# Fitting a nanobody to an XRE family regulator

How can a binder cover a surface where nonpolar side chains lie among charged and polar ones? Burying carbon is generally favorable, but polar groups that lose their water need new partners. The target, an XRE family transcriptional regulator from Bacteroidota, poses this problem at a mostly helical site.

Target sequence, possibly one domain of the protein: MLTEIEKFVIGEVKKLRTERNMSQADLALSIGVSIGFIGKVESLRYNSKYNLNHINNIAKTLNISPKDLLPKEHL

Starting nanobody (VHH): DVQLVESGGGLVQPGGSLRLSCAASESYFSGAAMAWYRQGPGEQRELVAVIYDSGTAYYADSVKGRFTISRDNAKNMVYLLMSNLRPEDTAVYYCNRPAEPPWGQGTQVTVSS

Predicted complex (target, then binder):
């Protein structure tokens, strides 16, 4: 079962990729994972989530700091 | 002030090879992941390959084993070596940071007999 901080990160990534018209396939390619993985993560129906290496690669792809994907305060 | 020029496209027969080049301003290129996108006739723009400043690269399944992305960080250049080209590879190719709109005019690749 996904925790609240895991859901927060998934939501932020989805929001940012969507704002930039980046498909799930584009994100998957950009960080070296399968499109199926991104779909599972974003569905919130599986125990799939981004690890720290994913977060770092996502931040590089989006040209942001990795901290920008985390909540400013603990949850 | 993004300055970015794609080049190296052309007409090639199936099975042929081309090497695309992308010259970018240092401010756009330095430290950034860079990508090649393509847009075929009547198609949506698709991400083809990504390369990180470290040299780590990822590819779309449709081009794996045929295309190689590379970069020269000292010259702010990105390259796409395309081998064993197929008619399906016909497109305008764009170089930009991932998840960004095209900044250059792109370079046309046409694969036809």
């Amino acid at each position: 079962m996904l925790t609240e901080i895991e859901k927060f990160v998934i939501g932020e990534v989805k929001k940012l990729r969507t704002e930039r018209n980046m498909s799930q396939a584009d994100l998957a390619l950009s960080i070296g994972v399968s499109i199926g993985f991104i779909g599972k993560v974003e569905s919130l129906r599986y125990n799939s989530k981004y690890n720290l290496n994913h977060i770092n690669n996502i931040a590089k792809t989006l040209n942001i700091s990795p901290k920008d994907l985390l909540p400013k305060e603990h949850l | 002030d993004v300055q970015l020029v794609e080049s190296g496209g052309g007409l090639v027969q199936p099975g042929g090879s081309l090497r695309l080049s992308c010259a970018a301003s240092e401010s756009y290129f330095s430290g950034a992941a860079m990508a090649w996108y393509r847009q075929g006739p009547g198609e949506q723009r698709e991400l083809v390959a990504v390369i990180y400043d470290s040299g780590t690269a990822y590819y779309a399944d449709s081009v794996k084993g045929r295309f190689t992305i590379s970069r020269d960080n000292a010259k702010n250049m990105v390259y796409l070596l395309m081998s064993n080209l197929r008619p399906e590879d016909t497109a305008v190719y764009y170089c930009n940071r991932p998840a960004e709109p095209p900044w250059g005019q792109g370079t046309q690749v046409t694969v036809s007999s």

Numbering is sequential along each chain and follows no antibody scheme. All structures and outcomes here are model predictions, not experimental measurements.

The target's helices supply R20, D26, L29, S30, I31, N57, K60 and T61 to the site, and its loops add M22, G32 and N63. The binder meets it with framework L47, CDR2 residues V50, Y52 and Y58, and CDR3 residues P98 and A99. Each trial mutates the current lead, the best design so far, and is compared with it.

## Trial 1: Y58→F

Binder Y58 rests against target L29, I31 and G32. What does removing its hydroxyl do?

Prediction: The variant ranks higher and becomes the current lead. F58 keeps those contacts and adds target S30. A less polar ring may suit this largely nonpolar patch.

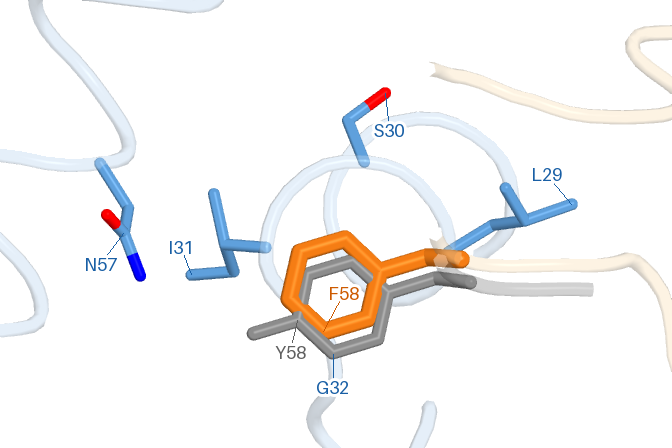
Y58→F, with the old side chain gray, the new one orange, and target L29, S30, I31, G32 and N57 blue. Here and below, any dashes link polar atoms that lie close in one sampled model; the text counts only contacts that most of the models share.

## Trial 2: A99→F

Binder A99 touches target R20 and M22. How does a large ring fare here?

Prediction: The ranking is about the same, so the current lead stays. F99 trades target R20 for D26, S30 and T61 while keeping M22. Binder L47, V50 and P98 lose contact with target D26, L29 and T61, respectively, perhaps cancelling the gain.

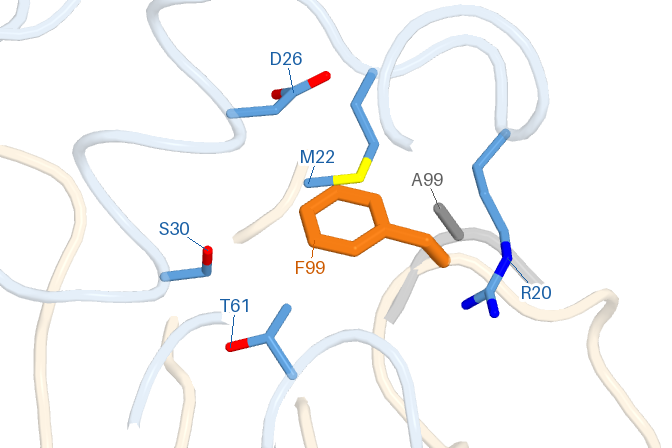
A99→F beside target R20, M22, D26, S30 and T61.

## Trial 3: A32→R + A33→H

Both CDR1 alanines graze target N63, and A33 also brushes target K60. What happens with larger, polar side chains?

Prediction: The pair is computed to be strongly unfavorable. R32 meets target N63, while H33 meets target K60, which forms a salt bridge with binder D53. However, binder Y52, F58 and P98 lose target K60, I31 and T61, respectively, suggesting that the new contacts displace more useful ones.

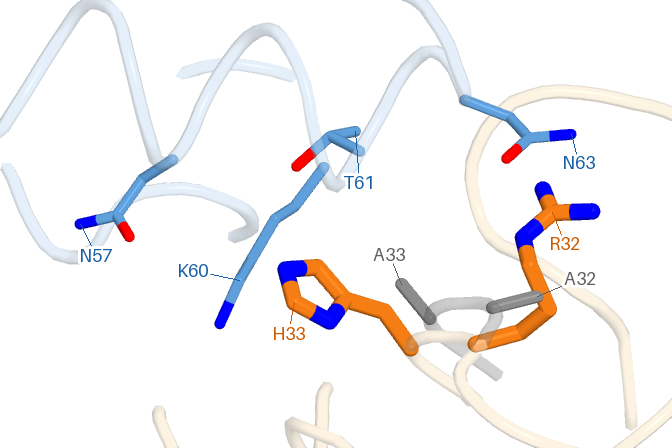
A32→R + A33→H near target N57, K60, T61 and N63.

## Trial 4: A33→P

Binder A33 hardly reaches target K60 and N63. Does proline suit this position?

Prediction: By the model, this design is less likely to bind. P33 contacts target K60 and binder R97 hydrogen-bonds to target N63, but binder V50 leaves target S30. Proline's constrained backbone may shift the fit.

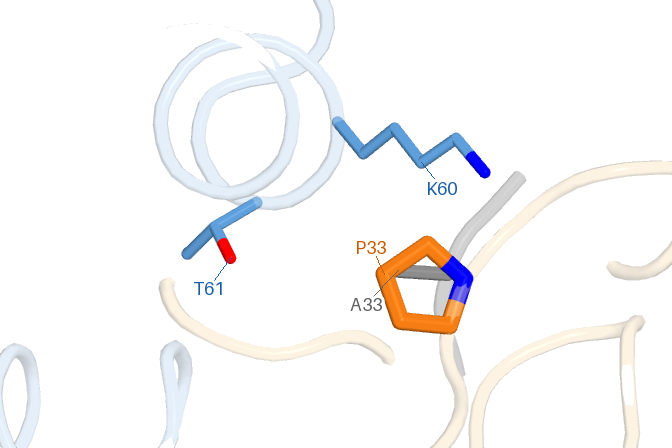
A33→P beside target K60 and T61.

## Trial 5: Y52→D + F58→T

Binder Y52 hydrogen-bonds to the target's S30 backbone and lies against its N57 and K60. Binder F58 covers target L29 through G32. Can small polar residues do these jobs?

Prediction: The variant ranks far lower, and the model cannot place it reliably. Losing both rings probably removes much of the packing surface, although the two effects cannot be separated.

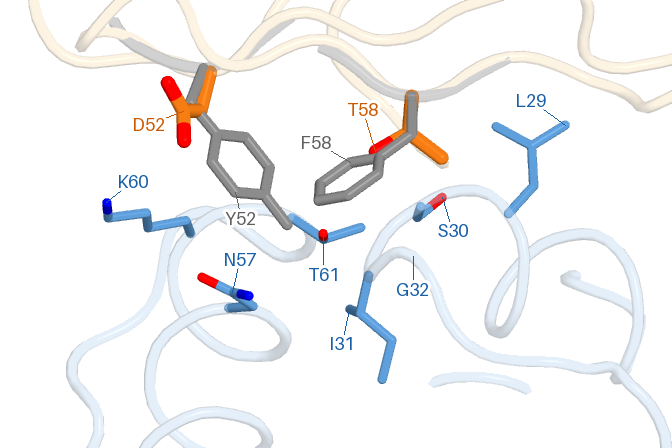
Y52→D + F58→T laid onto the earlier design's pose, with target L29 through G32, N57, K60 and T61.

## Trial 6: F58→M

Binder F58 spans target L29, S30, I31 and G32. How does a flexible nonpolar chain compare?

Prediction: It is far inferior by the score. M58 retains only target G32, and binder V50 loses target L29. The patch appears to favor a broad, rigid ring.

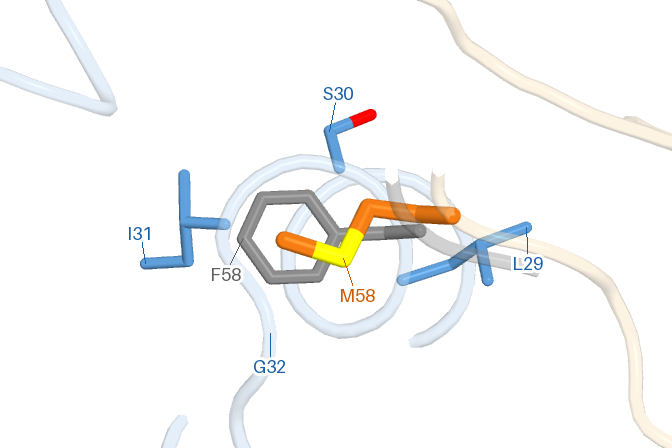
F58→M against target L29, S30, I31 and G32.

## Trial 7: A33→H

Binder A33 skims target K60 and N63. What does histidine do on its own?

Prediction: The model makes binding much less likely. H33 contacts target K60 and hydrogen-bonds to target T61. As in trial 3, K60 gains a salt bridge with binder D53 but loses binder Y52. The added polar bonds apparently do not repay the rearrangement.

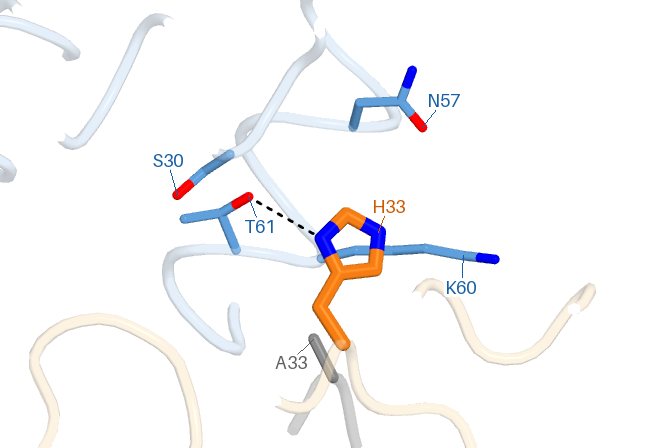
A33→H among target S30, N57, K60 and T61.

## Trial 8: A32→K

Binder A32 only brushes target N63. Does a long, positive side chain matter here?

Prediction: The result is essentially a tie, and the mutation is not kept. K32 settles against target N63, a contact that may be too peripheral to count.

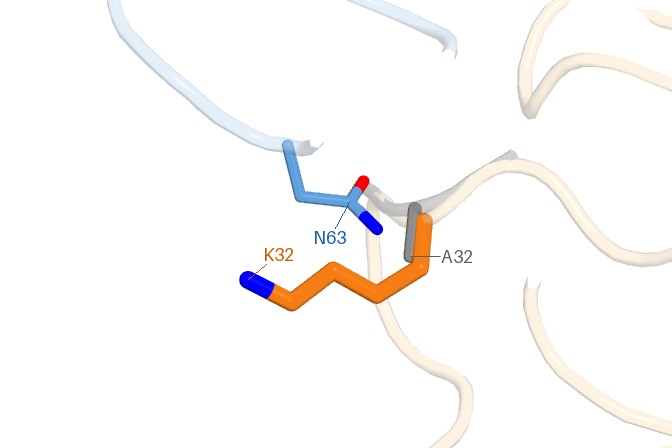
A32→K next to target N63.

## Trial 9: V50→F + R97→H

Binder V50 sits against target L29 and S30, while R97 in CDR3 grazes target N63. What follows when both become rings?

Prediction: The design ranks much lower, with no dependable placement on the target. F50 might crowd the interface, but the loss of R97 could also be responsible.

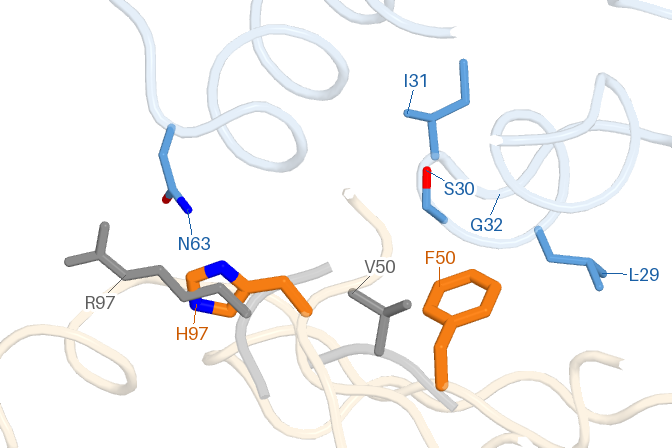
V50→F + R97→H with target L29 through G32 and N63.

## Trial 10: A33→W

Binder A33 makes glancing contact with target K60 and N63. How does the largest side chain fare?

Prediction: Tryptophan is computed to be unfavorable. W33 lies against target N57 and K60, both of which binder Y52 loses, and binder V50 loses target S30. The binder's G31 backbone gains a hydrogen bond to target K60, and binder A99 reaches target T61. Competition with Y52 plausibly outweighs these additions.

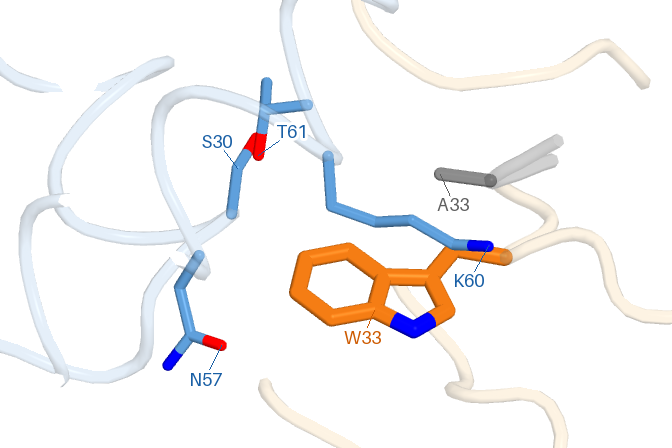
A33→W near target S30, N57, K60 and T61.

## Trial 11: A33→V + A99→F

Binder A33 just reaches target K60 and N63, and binder A99 contacts target R20 and M22. What does adding nonpolar bulk at both do?

Prediction: Superior by the score, this pair becomes the current lead. V33 rests on target K60 and F99 on target M22 and D26, while binder L47 gives up D26. Compact valine may fill space without displacing Y52. A99→F alone is neutral, which points to valine or the combination, but valine is never tested alone.

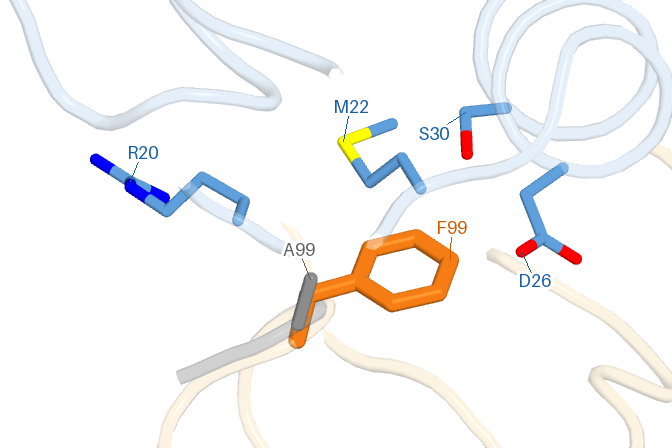
A99→F with target R20, M22, D26 and S30.

## Trial 12: F58→Y + P101→G

Binder F58 covers target L29, I31 and G32, whereas P101 in CDR3 has no lasting contact. What comes of restoring the hydroxyl and loosening the loop?

Prediction: The pair is computed to be roughly neutral and is not carried forward. Y58 covers the same residues, G101 makes no stable contact, and binder F99 gains target T61. Given trial 1, either the hydroxyl costs little here or glycine offsets it.

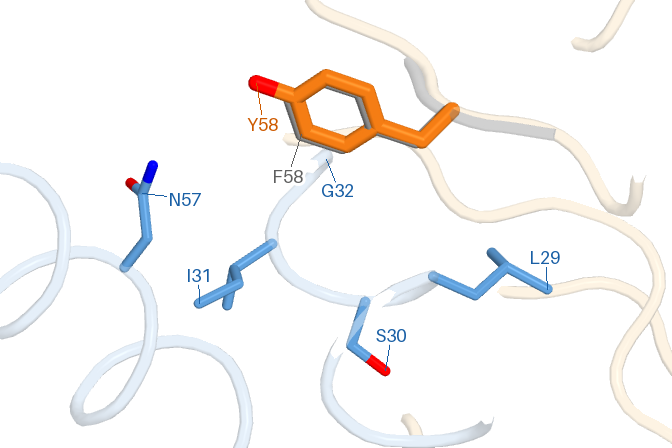
F58→Y beside target L29 through G32 and N57.

## Trial 13: F58→M

Binder F58 contacts target L29, I31 and G32. How does methionine fare with V33 and F99 present in the binder?

Prediction: It ranks lower. M58 holds target I31 and G32 but misses L29, again suggesting that a thin chain covers less than a ring.

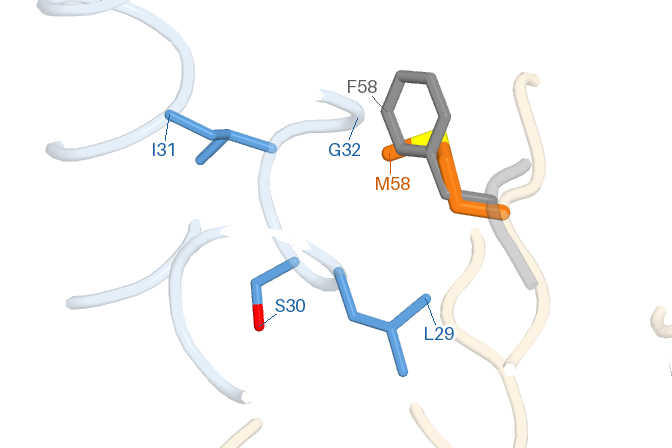
F58→M near target L29, S30, I31 and G32.

## Trial 14: Y52→H

Binder Y52 hydrogen-bonds to the target's T61 and S30 backbone, and presses against its N57 and K60. Can a smaller polar ring substitute?

Prediction: By the model, the variant is far less likely to bind. H52 keeps the S30 bond and N57 contact but loses target K60 and T61, and binder V50 loses target L29. Tyrosine's length and hydroxyl seem important for spanning the site.

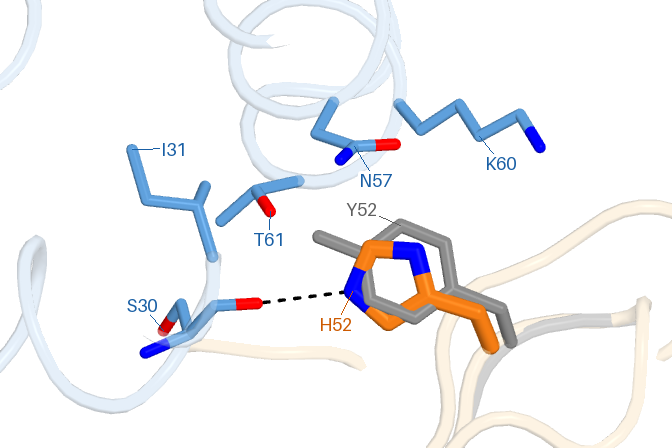
Y52→H among target S30, I31, N57, K60 and T61.

## Trial 15: E100→S

E100 in the binder's CDR3 scarcely meets target N63. What does a short, neutral side chain change?

Prediction: The mutation is computed to be favorable and joins the current lead. S100 has no persistent target contact, so contacts do not explain the gain. Removing a negative charge near the interface is one possible cause.

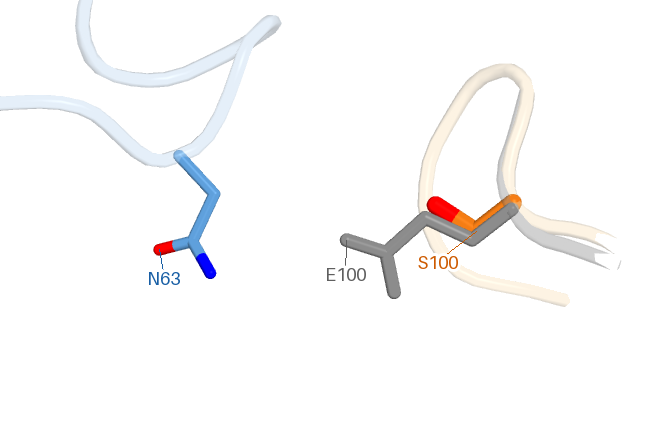
E100→S near target N63.

## Trial 16: F58→L

Binder F58 lies across target L29, I31 and G32. Does branched, nonpolar leucine fit?

Prediction: Leucine is inferior by the score. L58 keeps target I31 and G32 but loses L29, and binder Y52 loses its hydrogen bond to target T61. Shape seems to matter alongside hydrophobicity.

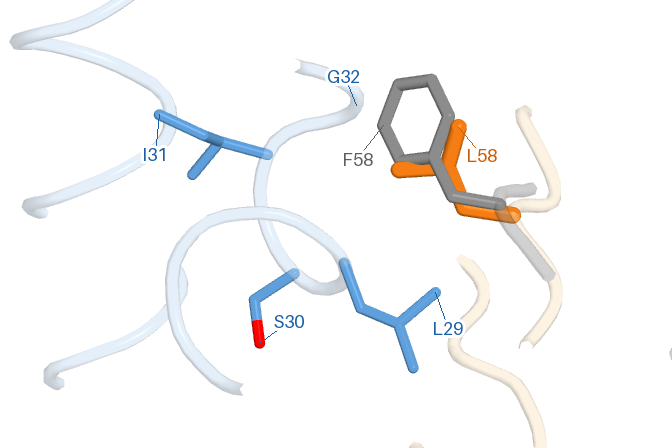
F58→L against target L29, S30, I31 and G32.

## Trial 17: Y59→F

Y59 in the binder's CDR2 brushes target L29. Does its hydroxyl matter?

Prediction: The two designs rank about level, so Y59 stays. F59 makes the same faint contact, suggesting that the hydroxyl contributes little to the interface.

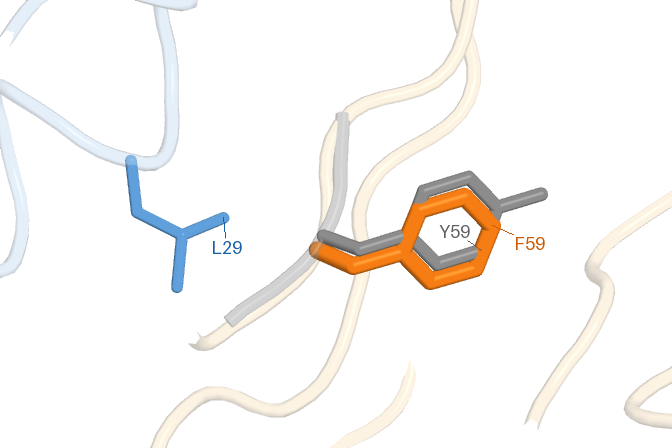
Y59→F beside target L29.

## Trial 18: P98→R

Binder P98 leans on target T61. What happens when long, charged arginine replaces it?

Prediction: The design ranks far lower. R98 contacts target N63 and makes a backbone hydrogen bond with target R20, but target T61 loses both the proline contact and its bond to binder Y52. Proline may hold CDR3 in a shape that supports this region.

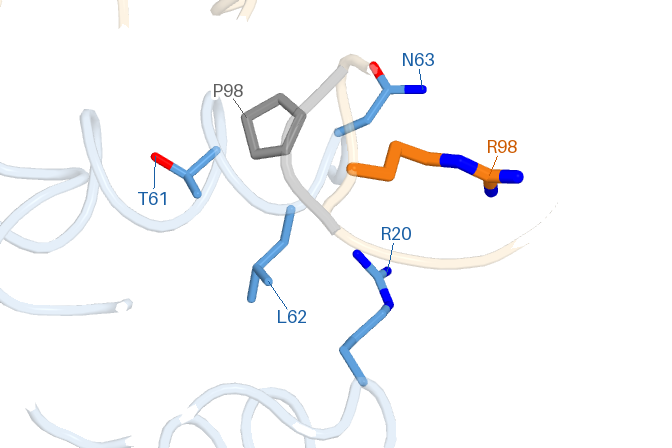
P98→R with target R20, T61, L62 and N63.

## Trial 19: F58→G

Binder F58 sits over target L29, I31 and G32. What is the effect of removing the side chain?

Prediction: Glycine is computed to be strongly unfavorable. G58 merely grazes target L29, probably leaving the nonpolar patch uncovered.

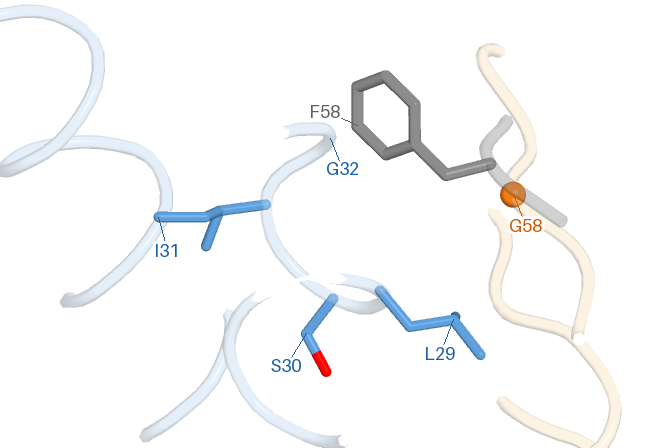
F58→G near target L29, S30, I31 and G32.

## The design with A33→V + Y58→F + A99→F + E100→S

The best design overall comes from trial 15. It ranks far higher than the start, and its interface is predicted with confidence.

Final sequence: DVQLVESGGGLVQPGGSLRLSCAASESYFSGAVMAWYRQGPGEQRELVAVIYDSGTAFYADSVKGRFTISRDNAKNMVYLLMSNLRPEDTAVYYCNRPFSPPWGQGTQVTVSS

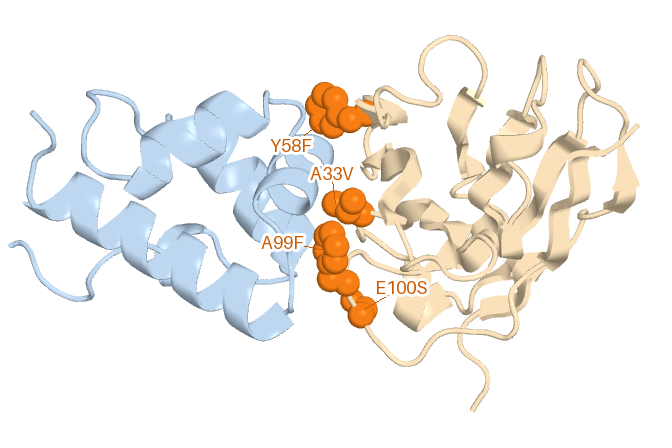
The whole final complex, with the target pale blue, the binder pale orange, and side chains that differ from the start as orange spheres.

## What this target wants from a binder

The predictions favor two aromatic residues in CDR2. Binder position 58 needs a flat ring over target L29, I31 and G32, with phenylalanine preferred to tyrosine in the only isolated comparison. Position 52 favors tyrosine, which lies against target N57 and K60 while hydrogen-bonding to the target's T61 and S30 backbone.

Around these, the favored binder has compact nonpolar residues: V33 on target K60, L47 on target L29, V50 on target S30 and P98 on target T61. Binder F99 covers target M22 and D26, though it is part of a gain only alongside V33. At binder position 100, serine is preferred to glutamate.

The predictions argue against nonaromatic residues at binder position 58, histidine at 52, arginine at 98, and histidine, tryptophan or proline at 33. An extra salt bridge or hydrogen bond appears to be a poor trade here when it comes at the expense of existing packing.